Scientist: The target is the dipeptide ABC transporter ATP binding protein from Pseudomonas syringae group genomosp. 7, possibly one domain of it.
Target sequence: MRQKVQMVFQDPYASLHPLHRIRRSLREPRQINGLPFDEASLIASMAQVGLPGEMLDRYPHQLSGGQRQRVAIVRALQLNPALLLLDEPTSALDMTVQAEILNLLQTLRRDTGMTMILVSHDMNTVAHLCDRALLIRQGRVERHLDRVALGSLAESAFDRSSPGFHVRSDTKSYM
Starting binder, a minibinder: QLVLVFLGDDDDAGGSGEEALAEMIAELEELIDLIEEAIENEPDNPEMREKMKQFKPYLRAAIKSLKEELAQQLSAQ

A model of the two together, with the target as the first chain:
Amino acid sequence: MRQKVQMVFQDPYASLHPLHRIRRSLREPRQINGLPFDEASLIASMAQVGLPGEMLDRYPHQLSGGQRQRVAIVRALQLNPALLLLDEPTSALDMTVQAEILNLLQTLRRDTGMTMILVSHDMNTVAHLCDRALLIRQGRVERHLDRVALGSLAESAFDRSSPGFHVRSDTKSYM
Amino acid sequence: QLVLVFLGDDDDAGGSGEEALAEMIAELEELIDLIEEAIENEPDNPEMREKMKQFKPYLRAAIKSLKEELAQQLSAQ
């Protein structure tokens, strides 16, 4: 039976074996869980994260950091988990690649409706990806934010910081 | 400072206030159950198991805080 919970790590090598071609990394979880693993299925998985099928023959070190993270994301998603846990999914990437991964995650959330839980220290990541947020300090919830409150924080950060709010961590916890 | 966040869409009829808090509490409790089941079914990956265990305290803190807020809203009626 498929795993009900999957994770995306800050380091994609937590889920991608460096000595396996991408094809194997996607095929093995599918095969173990009784999902189709024919060539068309693997190509469709790559397309879901915006990667061409010819990258299936590459090793992780032959991909960029963003491409590796895209593969790690689809490896988790292809099992159709009930819950995706995201542990600092973009903090190791440069800012341009970070924005690309955040947009990908937003698109995947909309398309699948999957429940995702994110732990992050970056308020811009939270504001960009999330419907609801809890700010935790020293084991206490300082605030909870719904979509309206998150939108208000994004507008505040924009007014004080000219660049786009969803790529900056100008918003701080309120104490 | 840590931020715990939910990214999934809510299929309920967009209630607000007390109803929304109660639904969020139930959702978080269900998510803890899923994580505990996943920990039991993932014995050969200790790194993933340890990371999953680290999510539980955040969810429990969130539940406690939301229950306190719900109780306050009910008493204010």
């Amino acid at each position: 039976m498929r795993q009900k919970v999957q994770m995306v790590f800050q380091d994609p090598y937590a889920s991608l074996h460096p000595l396996h071609r991408i094809r194997r990394s996607l095929r093995e979880p599918r095969q173990i869980n009784g999902l189709p693993f024919d060539e068309a299925s693997l190509i469709a998985s790559m397309a879901q994260v915006g990667l061409p099928g010819e990258m299936l023959d590459r090793y992780p070190h032959q991909l960029s950091g963003g491409q590796r993270q895209r593969v790690a994301i689809v490896r988790a998603l292809q099992l159709n988990p009930a819950l995706l846990l995201l542990d600092e999914p973009t903090s190791a990437l440069d800012m341009t690649v970070q924005a690309e991964i955040l947009n990908l995650l937003q698109t995947l959330r909309r398309d699948t409706g999957m429940t995702m839980i994110l732990v992050s220290h970056d308020m811009n990541t939270v504001a960009h990806l999330c419907d609801r947020a809890l700010l935790i300090r020293q084991g206490r919830v300082e605030r909870h934010l719904d979509r309206v409150a998150l939108g208000s924080l994004a507008e505040s950060a924009f007014d004080r910081s000219s660049p786009g709010f969803h790529v900056r961590s100008d918003t701080k916890s309120y104490m | 400072q840590l931020v715990l966040v939910f990214l999934g869409d809510d299929d309920d009829a967009g209630g607000s206030g007390e109803e929304a808090l109660a639904e969020m509490i139930a959702e978080l409790e269900e998510l803890i159950d899923l994580i505990e089941e996943a920990i039991e079914n993932e014995p050969d990956n200790p790194e993933m198991r340890e990371k999953m265990k680290q999510f539980k305290p955040y969810l429990r803190a969130a539940i406690k805080s939301l229950k306190e807020e719900l109780a306050q809203q009910l008493s204010a009626q």
Structures and outcomes alike are computed from modeled complexes of the two chains, not measured. The first mutant carries V3->F + A61->I, one substitution in the binder's strand 1 and one in its helix 2. What happens?

Colleague: The pair is expected to help, and both substitutions carry forward. Binder V3 touches target V126 and shares backbone hydrogen bonds with S120. F3 keeps those bonds and also reaches M123, L135 and L145. I61 gains contact with G139 and R140, which A61 hardly meets. The likely reason is that larger nonpolar side chains cover more of this surface, though the two effects aren't separated.

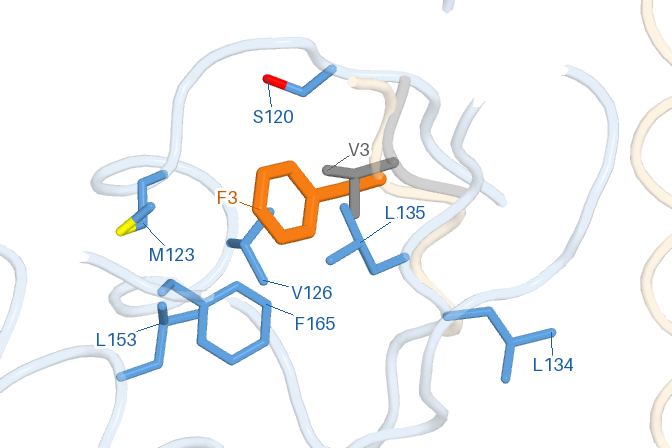
Close-up of V3->F, with the old side chain gray, the new one orange and target residues including S120, M123, V126 and L135 blue. Dashes in these pictures mark polar contacts in a single prediction; only those that persist from model to model count as bonds in the text.

Scientist: Next is L21->I + M52->F, one in each binder helix. M52 lies against target V5 and M7. How does it fare?

Colleague: This mutant scores below the best design so far, which stays as it was. I21 picks up contact with target H144, but F52 has no steady partner, so V5 and M7 lose theirs. Perhaps the rigid aromatic ring fits this spot less well than flexible methionine. Binder E37 also loses its salt bridge with K4.

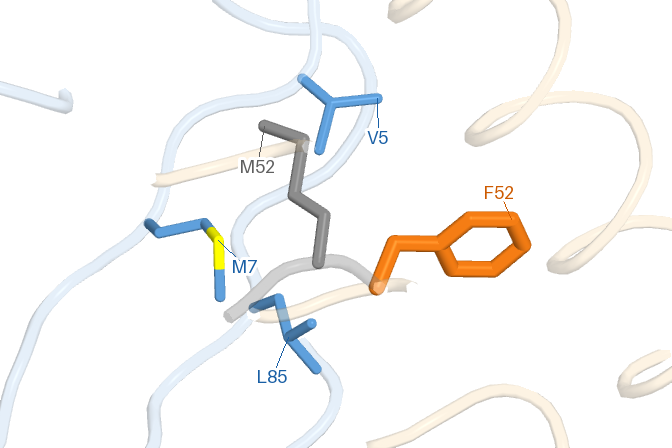
Close-up of M52->F with target residues V5, M7 and L85.

Scientist: Now D9->E + M48->F. D9 is in the loop after strand 1, with no steady contact; M48, in helix 2, touches target M7 and F9. What is the prediction?

Colleague: The predicted effect is negative, so neither substitution is kept. E9 only comes near target R109, D131 and R132. F48 holds M7 and adds Q3 and V5 but gives up F9. Elsewhere, binder L4 loses L134 and Y58 loses V119. Those losses fit the result, but the contacts don't show which substitution causes them.

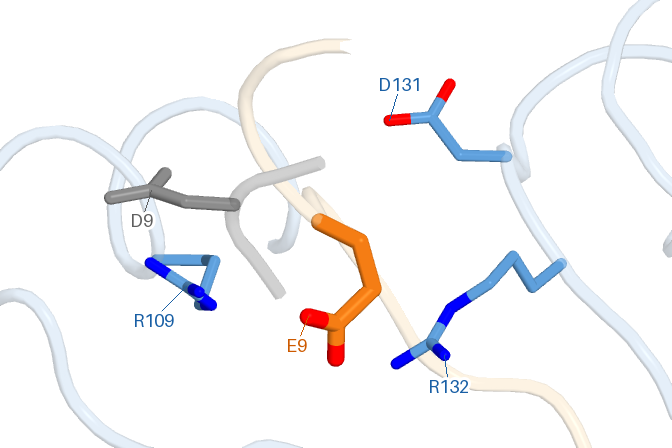
Close-up of D9->E with target residues R109, D131 and R132.

Scientist: L31->V + Y58->R comes next. Helix 1 places L31 against target L83, T115 and I117; helix 2 places Y58 against V119. What changes?

Colleague: Nearly nothing: the mutant scores level with the best design so far, which is retained. V31 keeps L83 and I117 but loses T115. R58 leaves V119 and forms a salt bridge with target D87. A plausible reading is that the new charge pairing offsets the lost nonpolar contact.

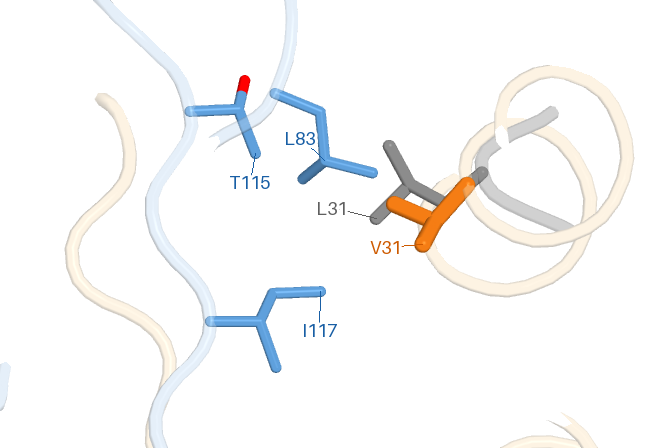
Close-up of L31->V with target residues L83, T115 and I117.

Scientist: What about F55->E + Y58->Q, both in helix 2? F55 touches target M7, L85, D87 and V119.

Colleague: It is computed to be strongly unfavorable, and the model no longer places the binder reliably. The best design stays. E55 would put a negative charge among nonpolar residues and near D87, a likely source of trouble. Q58 came along with it, so its share is unknown.

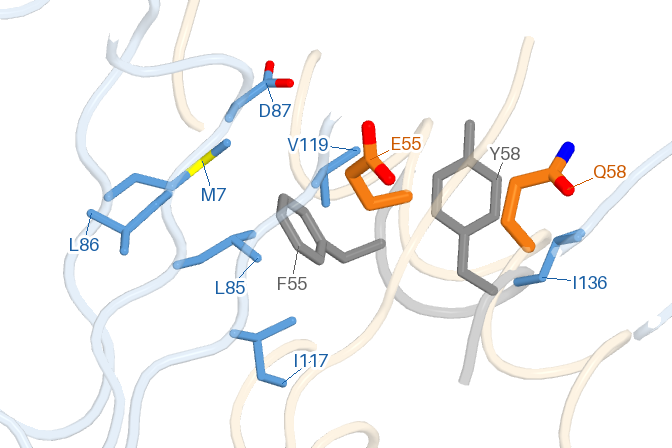
Close-up of F55->E + Y58->Q with target residues including M7, L85, D87, I117 and V119.

Scientist: Then L4->K + L7->I + I61->F. L4 and L7 are in strand 1, where L4 touches target I117, L134 and I136, and L7 touches R109, M116 and L129.

Colleague: This mutant scores far below the best design so far, again without a dependable interface, and is dropped. K4 would bring a charge to a nonpolar patch, which probably hurts. With three substitutions together, the parts played by I7 and F61 can't be judged.

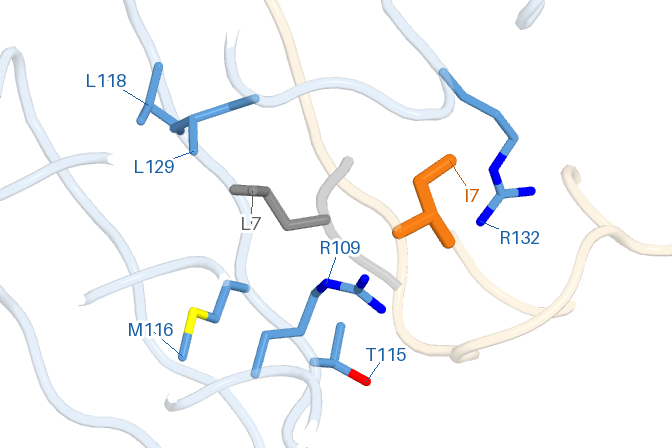
Close-up of L7->I, laid onto the earlier design's pose, with target residues including R109, M116 and L129.

Scientist: F3->I + D10->S returns to strand 1 and the loop after it. D10 sits near target D131, negative beside negative. Does the mutant move the prediction?

Colleague: Not noticeably; it is computed to be neutral, and F3 and D10 stay. I3 keeps the backbone bonds with S120 and contact with M123, but loses V126, L135 and L145. S10 removes one like-charge pairing, yet binder D9 now falls into the same one with D131. So position 3 seems to accept either nonpolar side chain.

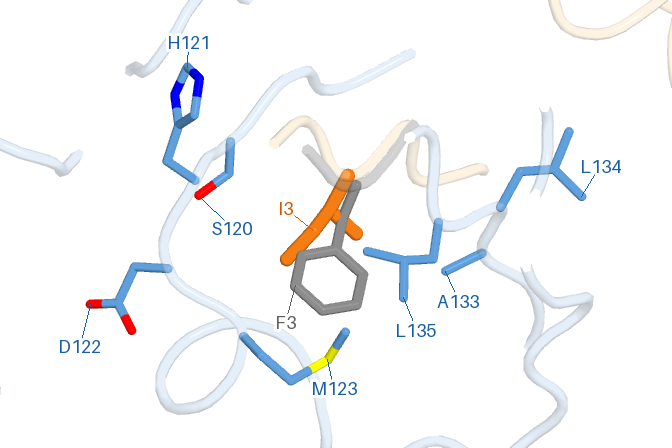
Close-up of F3->I with target residues including S120, M123, L134 and L135.

Scientist: Next, V5->A + L31->Y. V5 is mid-strand, bonded through its backbone to target L118 and touching V126 and C130. What does the pair do?

Colleague: It is expected to help, and both substitutions are carried forward. A5 keeps every one of those contacts and adds A133. Y31 holds the same three residues as L31: L83, T115 and I117. Binder F6 also gains backbone bonding with D131. Perhaps the small alanine lets the strand settle closer, but the trial doesn't isolate it from Y31.

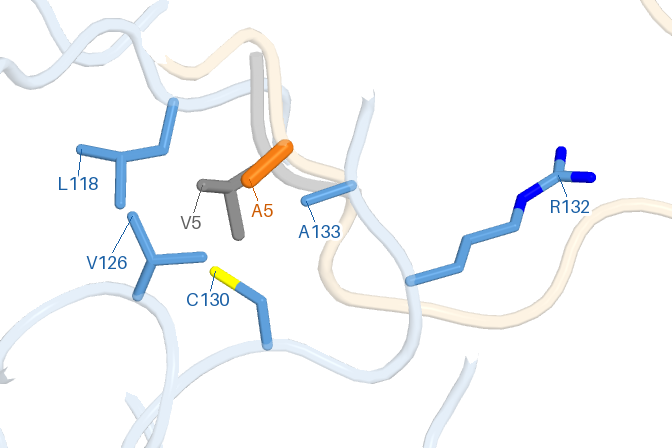
Close-up of V5->A with target residues L118, V126, C130, R132 and A133.

Scientist: From that design, L2->F + A5->S + I35->K. L2 touches target V119 and H121 from strand 1; I35 touches L85 from helix 1.

Colleague: The predicted effect is strongly negative, with no reliable placement of the binder, so the best design stands. K35 would set a charge against nonpolar L85, a reasonable suspect. The trial can't apportion the damage among the three.

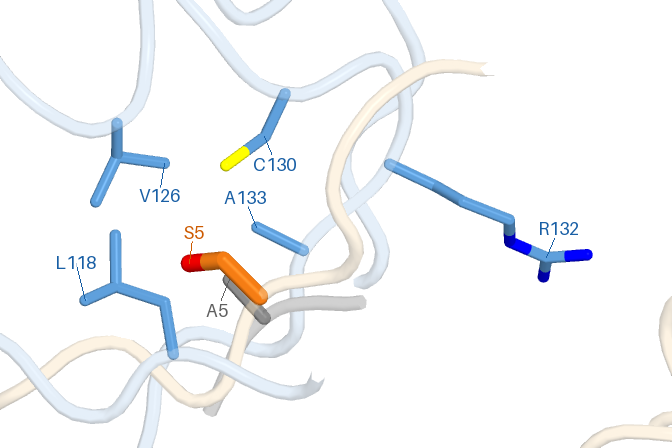
Close-up of A5->S with target residues L118, V126, C130, R132 and A133.

Scientist: How about L4->V + E69->L? E69, near the end of helix 2, hydrogen-bonds to target H144.

Colleague: It scores far below the best design so far and is not kept. V4 retains the backbone bonds with L134 but loses its side-chain contact there. L69 can't hydrogen-bond through its side chain, and the link to H144 disappears. Both losses point the right way, though they look small for so large a drop.

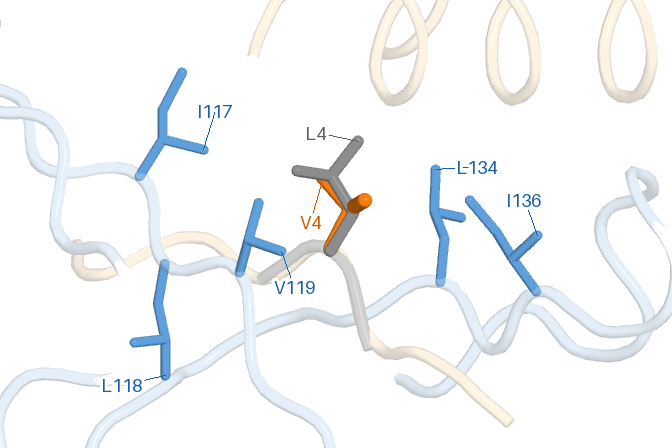
Close-up of L4->V with target residues I117, L118, V119, L134 and I136.

Scientist: And A5->F + L7->I + E27->M, with E27 in helix 1 and lacking a steady contact?

Colleague: This one is computed to be unfavorable, and the best design is unchanged. F5 touches the same residues as A5: L118, V126, C130 and A133. I7 loses L129 and C130, while M27 merely approaches R132. A bulky ring where alanine fits may be crowded, but the contacts alone don't settle the cause.

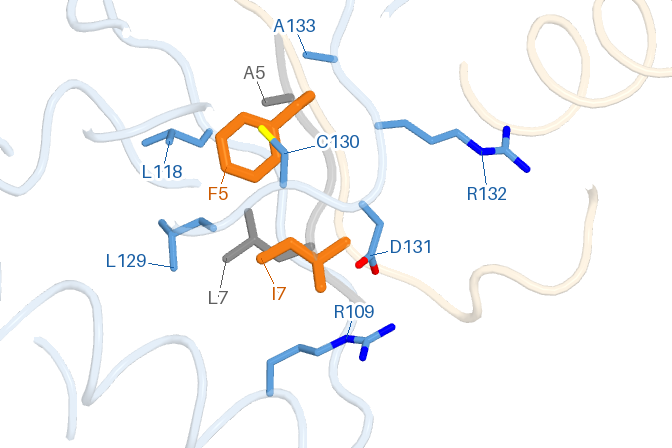
Close-up of A5->F + L7->I with target residues including R109, L118, L129, C130 and A133.

Scientist: G8->M + S65->V is next. G8 follows strand 1. S65, in helix 2, touches R140 and V141 and hydrogen-bonds to the backbone of V141.

Colleague: It is expected to hurt badly, so G8 and S65 remain. M8 gains contact with T115 and a backbone hydrogen bond to D131. V65 keeps V141 but loses R140 and the hydrogen bond, which a valine side chain cannot make. That loss may contribute, but M8 changes at the same time.

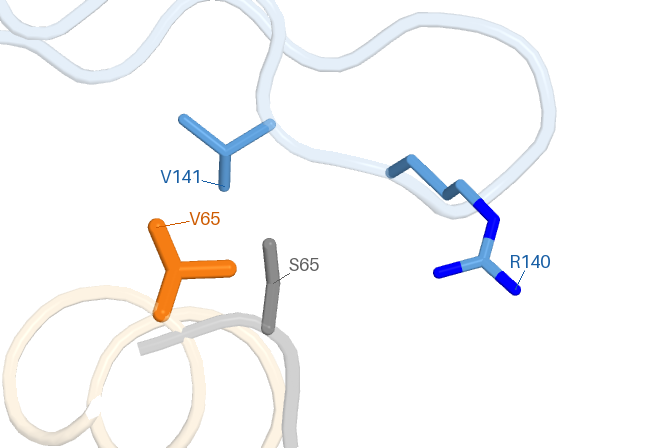
Close-up of S65->V with target residues R140 and V141.

Scientist: Now two in helix 1: E27->D + L34->K. L34 lies against target K4.

Colleague: The mutant scores about even with the best design so far, and neither substitution is adopted. D27 forms a salt bridge with target R132. K34 gives up K4, probably because like charges repel, and only skims V5 and L83. The gain and the loss may roughly cancel.

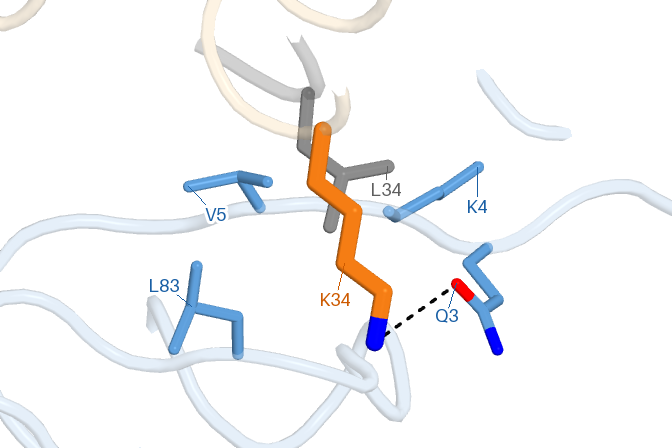
Close-up of L34->K with target residues Q3, K4, V5 and L83.

Scientist: L4->F + K51->A: strand 1 again, plus a helix 2 lysine that touches target M7 and F9. What is computed?

Colleague: A large unfavorable effect, so L4 and K51 stay. F4 loses the backbone bonds with L134 and has only loose contact around it. A51 still touches M7 and F9. The larger ring may not fit where leucine does, though K51->A isn't ruled out as a contributor.

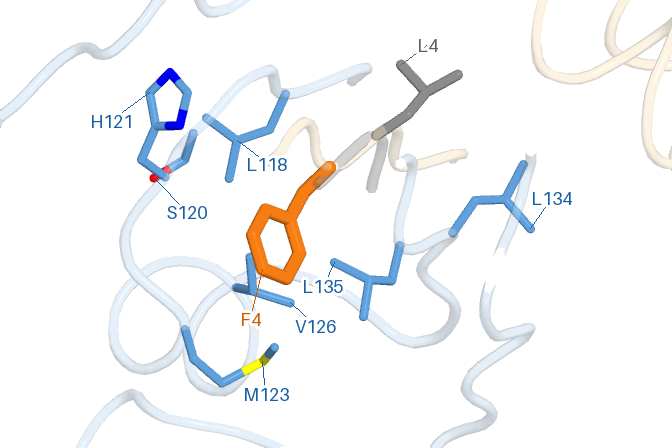
Close-up of L4->F with target residues including L118, H121, V126 and L134.

Scientist: Then F6->L + Y58->Q + I61->Y. F6 touches target I117, R132 and L134, with backbone bonds to D131 and R132.

Colleague: It scores far below the best design so far, which is retained. L6 keeps the backbone bonds but loses L134. Q58 loses V119, and Y61 exchanges I136 for R140. Binder F55 also lets go of M7. Less nonpolar contact is the likely theme, with no single substitution to blame.

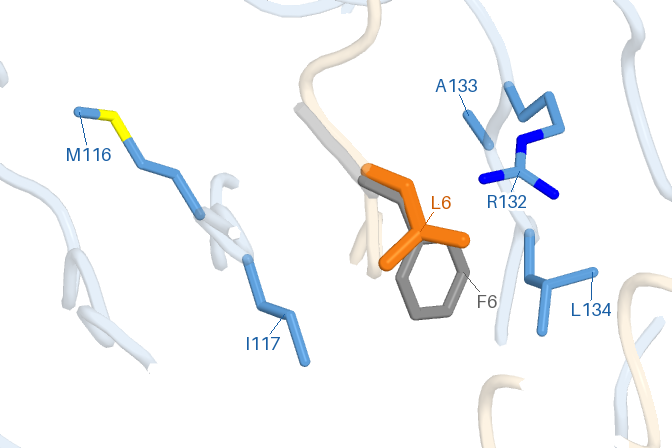
Close-up of F6->L with target residues M116, I117, R132, A133 and L134.

Scientist: What do Q1->S + L2->V do at the start of the chain? Q1 hydrogen-bonds to R137 and, through its backbone, to H121.

Colleague: They leave the prediction essentially unchanged, and the best design keeps Q1 and L2. S1 loses both hydrogen bonds but still touches R137. V2 drops V119 while holding H121 and the backbone bonds with I136. Binder K51 gains a salt bridge with D87, which may compensate.

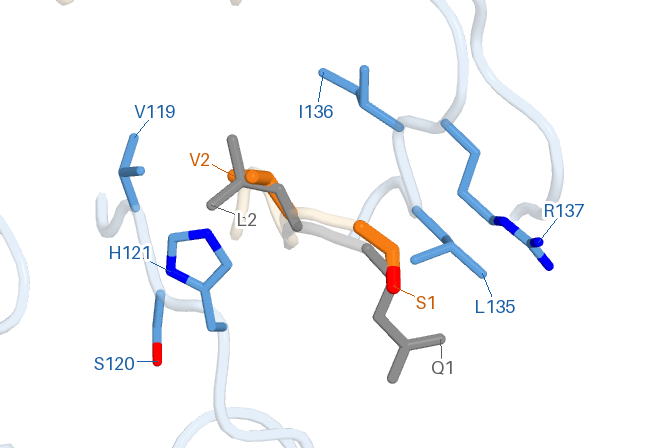
Close-up of L2->V + Q1->S with target residues including V119, H121, I136 and R137.

Scientist: And L2->F + L7->R + E42->N? E42 is in the loop between the helices, without a steady contact.

Colleague: The predicted effect is positive, and all three carry forward. F2 exchanges V119 for side-chain contact with I136. R7 keeps its backbone bonds with M116 and gains a salt bridge with target D131, despite sitting near like-charged R109. N42 only grazes Q3. The opposite charge at D131 probably helps, but the trial doesn't separate it from F2.

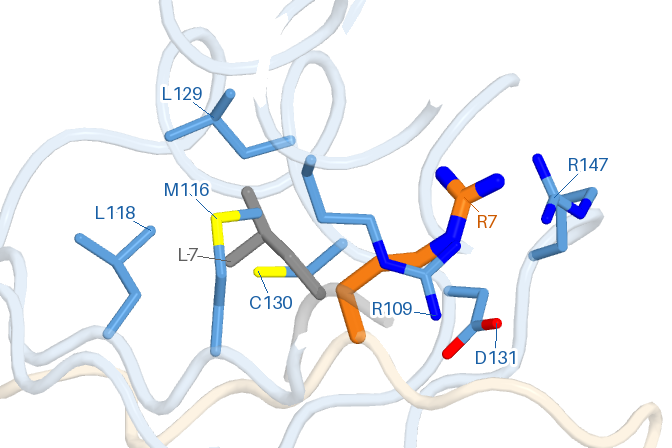
Close-up of L7->R with target residues including R109, M116, L129, C130 and D131.

Scientist: Which design stands at the end, and how does it compare with the start?

Colleague: The one just described, predicted to score far above the start. It carries L2->F, V3->F, V5->A, L7->R, L31->Y, E42->N and A61->I.
Final binder: QFFLAFRGDDDDAGGSGEEALAEMIAELEEYIDLIEEAIENNPDNPEMREKMKQFKPYLRIAIKSLKEELAQQLSAQ

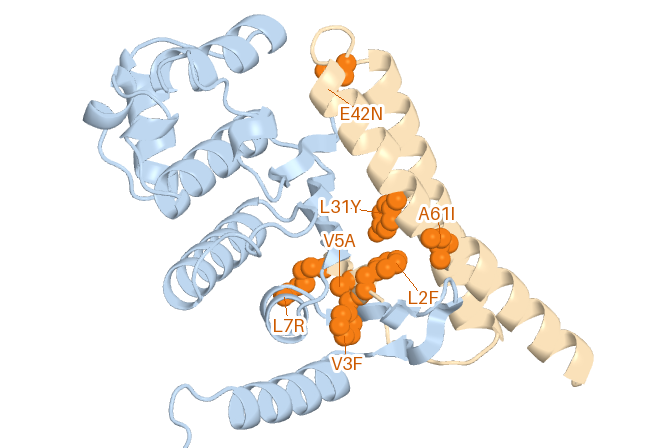
The whole final complex, target pale blue and binder pale orange, with the side chains that differ from the start as orange spheres.

Scientist: So what does this target want from a binder?

Colleague: The predictions favor a strand that bonds through its backbone to target M116, L118 and S120 on one side and D131, R132, L134 and I136 on the other. Along it, positions 2 and 3 favor nonpolar side chains, with some freedom of shape. Position 4 is best left as leucine: lysine, valine and phenylalanine all come with large predicted losses, though always beside other substitutions. Position 5 favors small alanine, and position 7 can use a positive charge facing D131.

In the helices, F55 and Y31 cover the nonpolar patch around L83, L85 and I117, and I35 adds to it. Y58 meets V119; arginine there is tolerated in one pairing, while glutamine appears only in mutants that score far lower. M48 and M52 suit the area around M7, F9 and V5 better than phenylalanine seems to, and isoleucine is the favored choice so far at 61. At the rim, S65 and E69 supply hydrogen bonds to V141 and H144 that look worth keeping.

What to avoid, on these predictions, is charge placed against the nonpolar patches and bulk where a small residue already fits. Many of these substitutions were tested together, so the lessons for single positions remain tentative.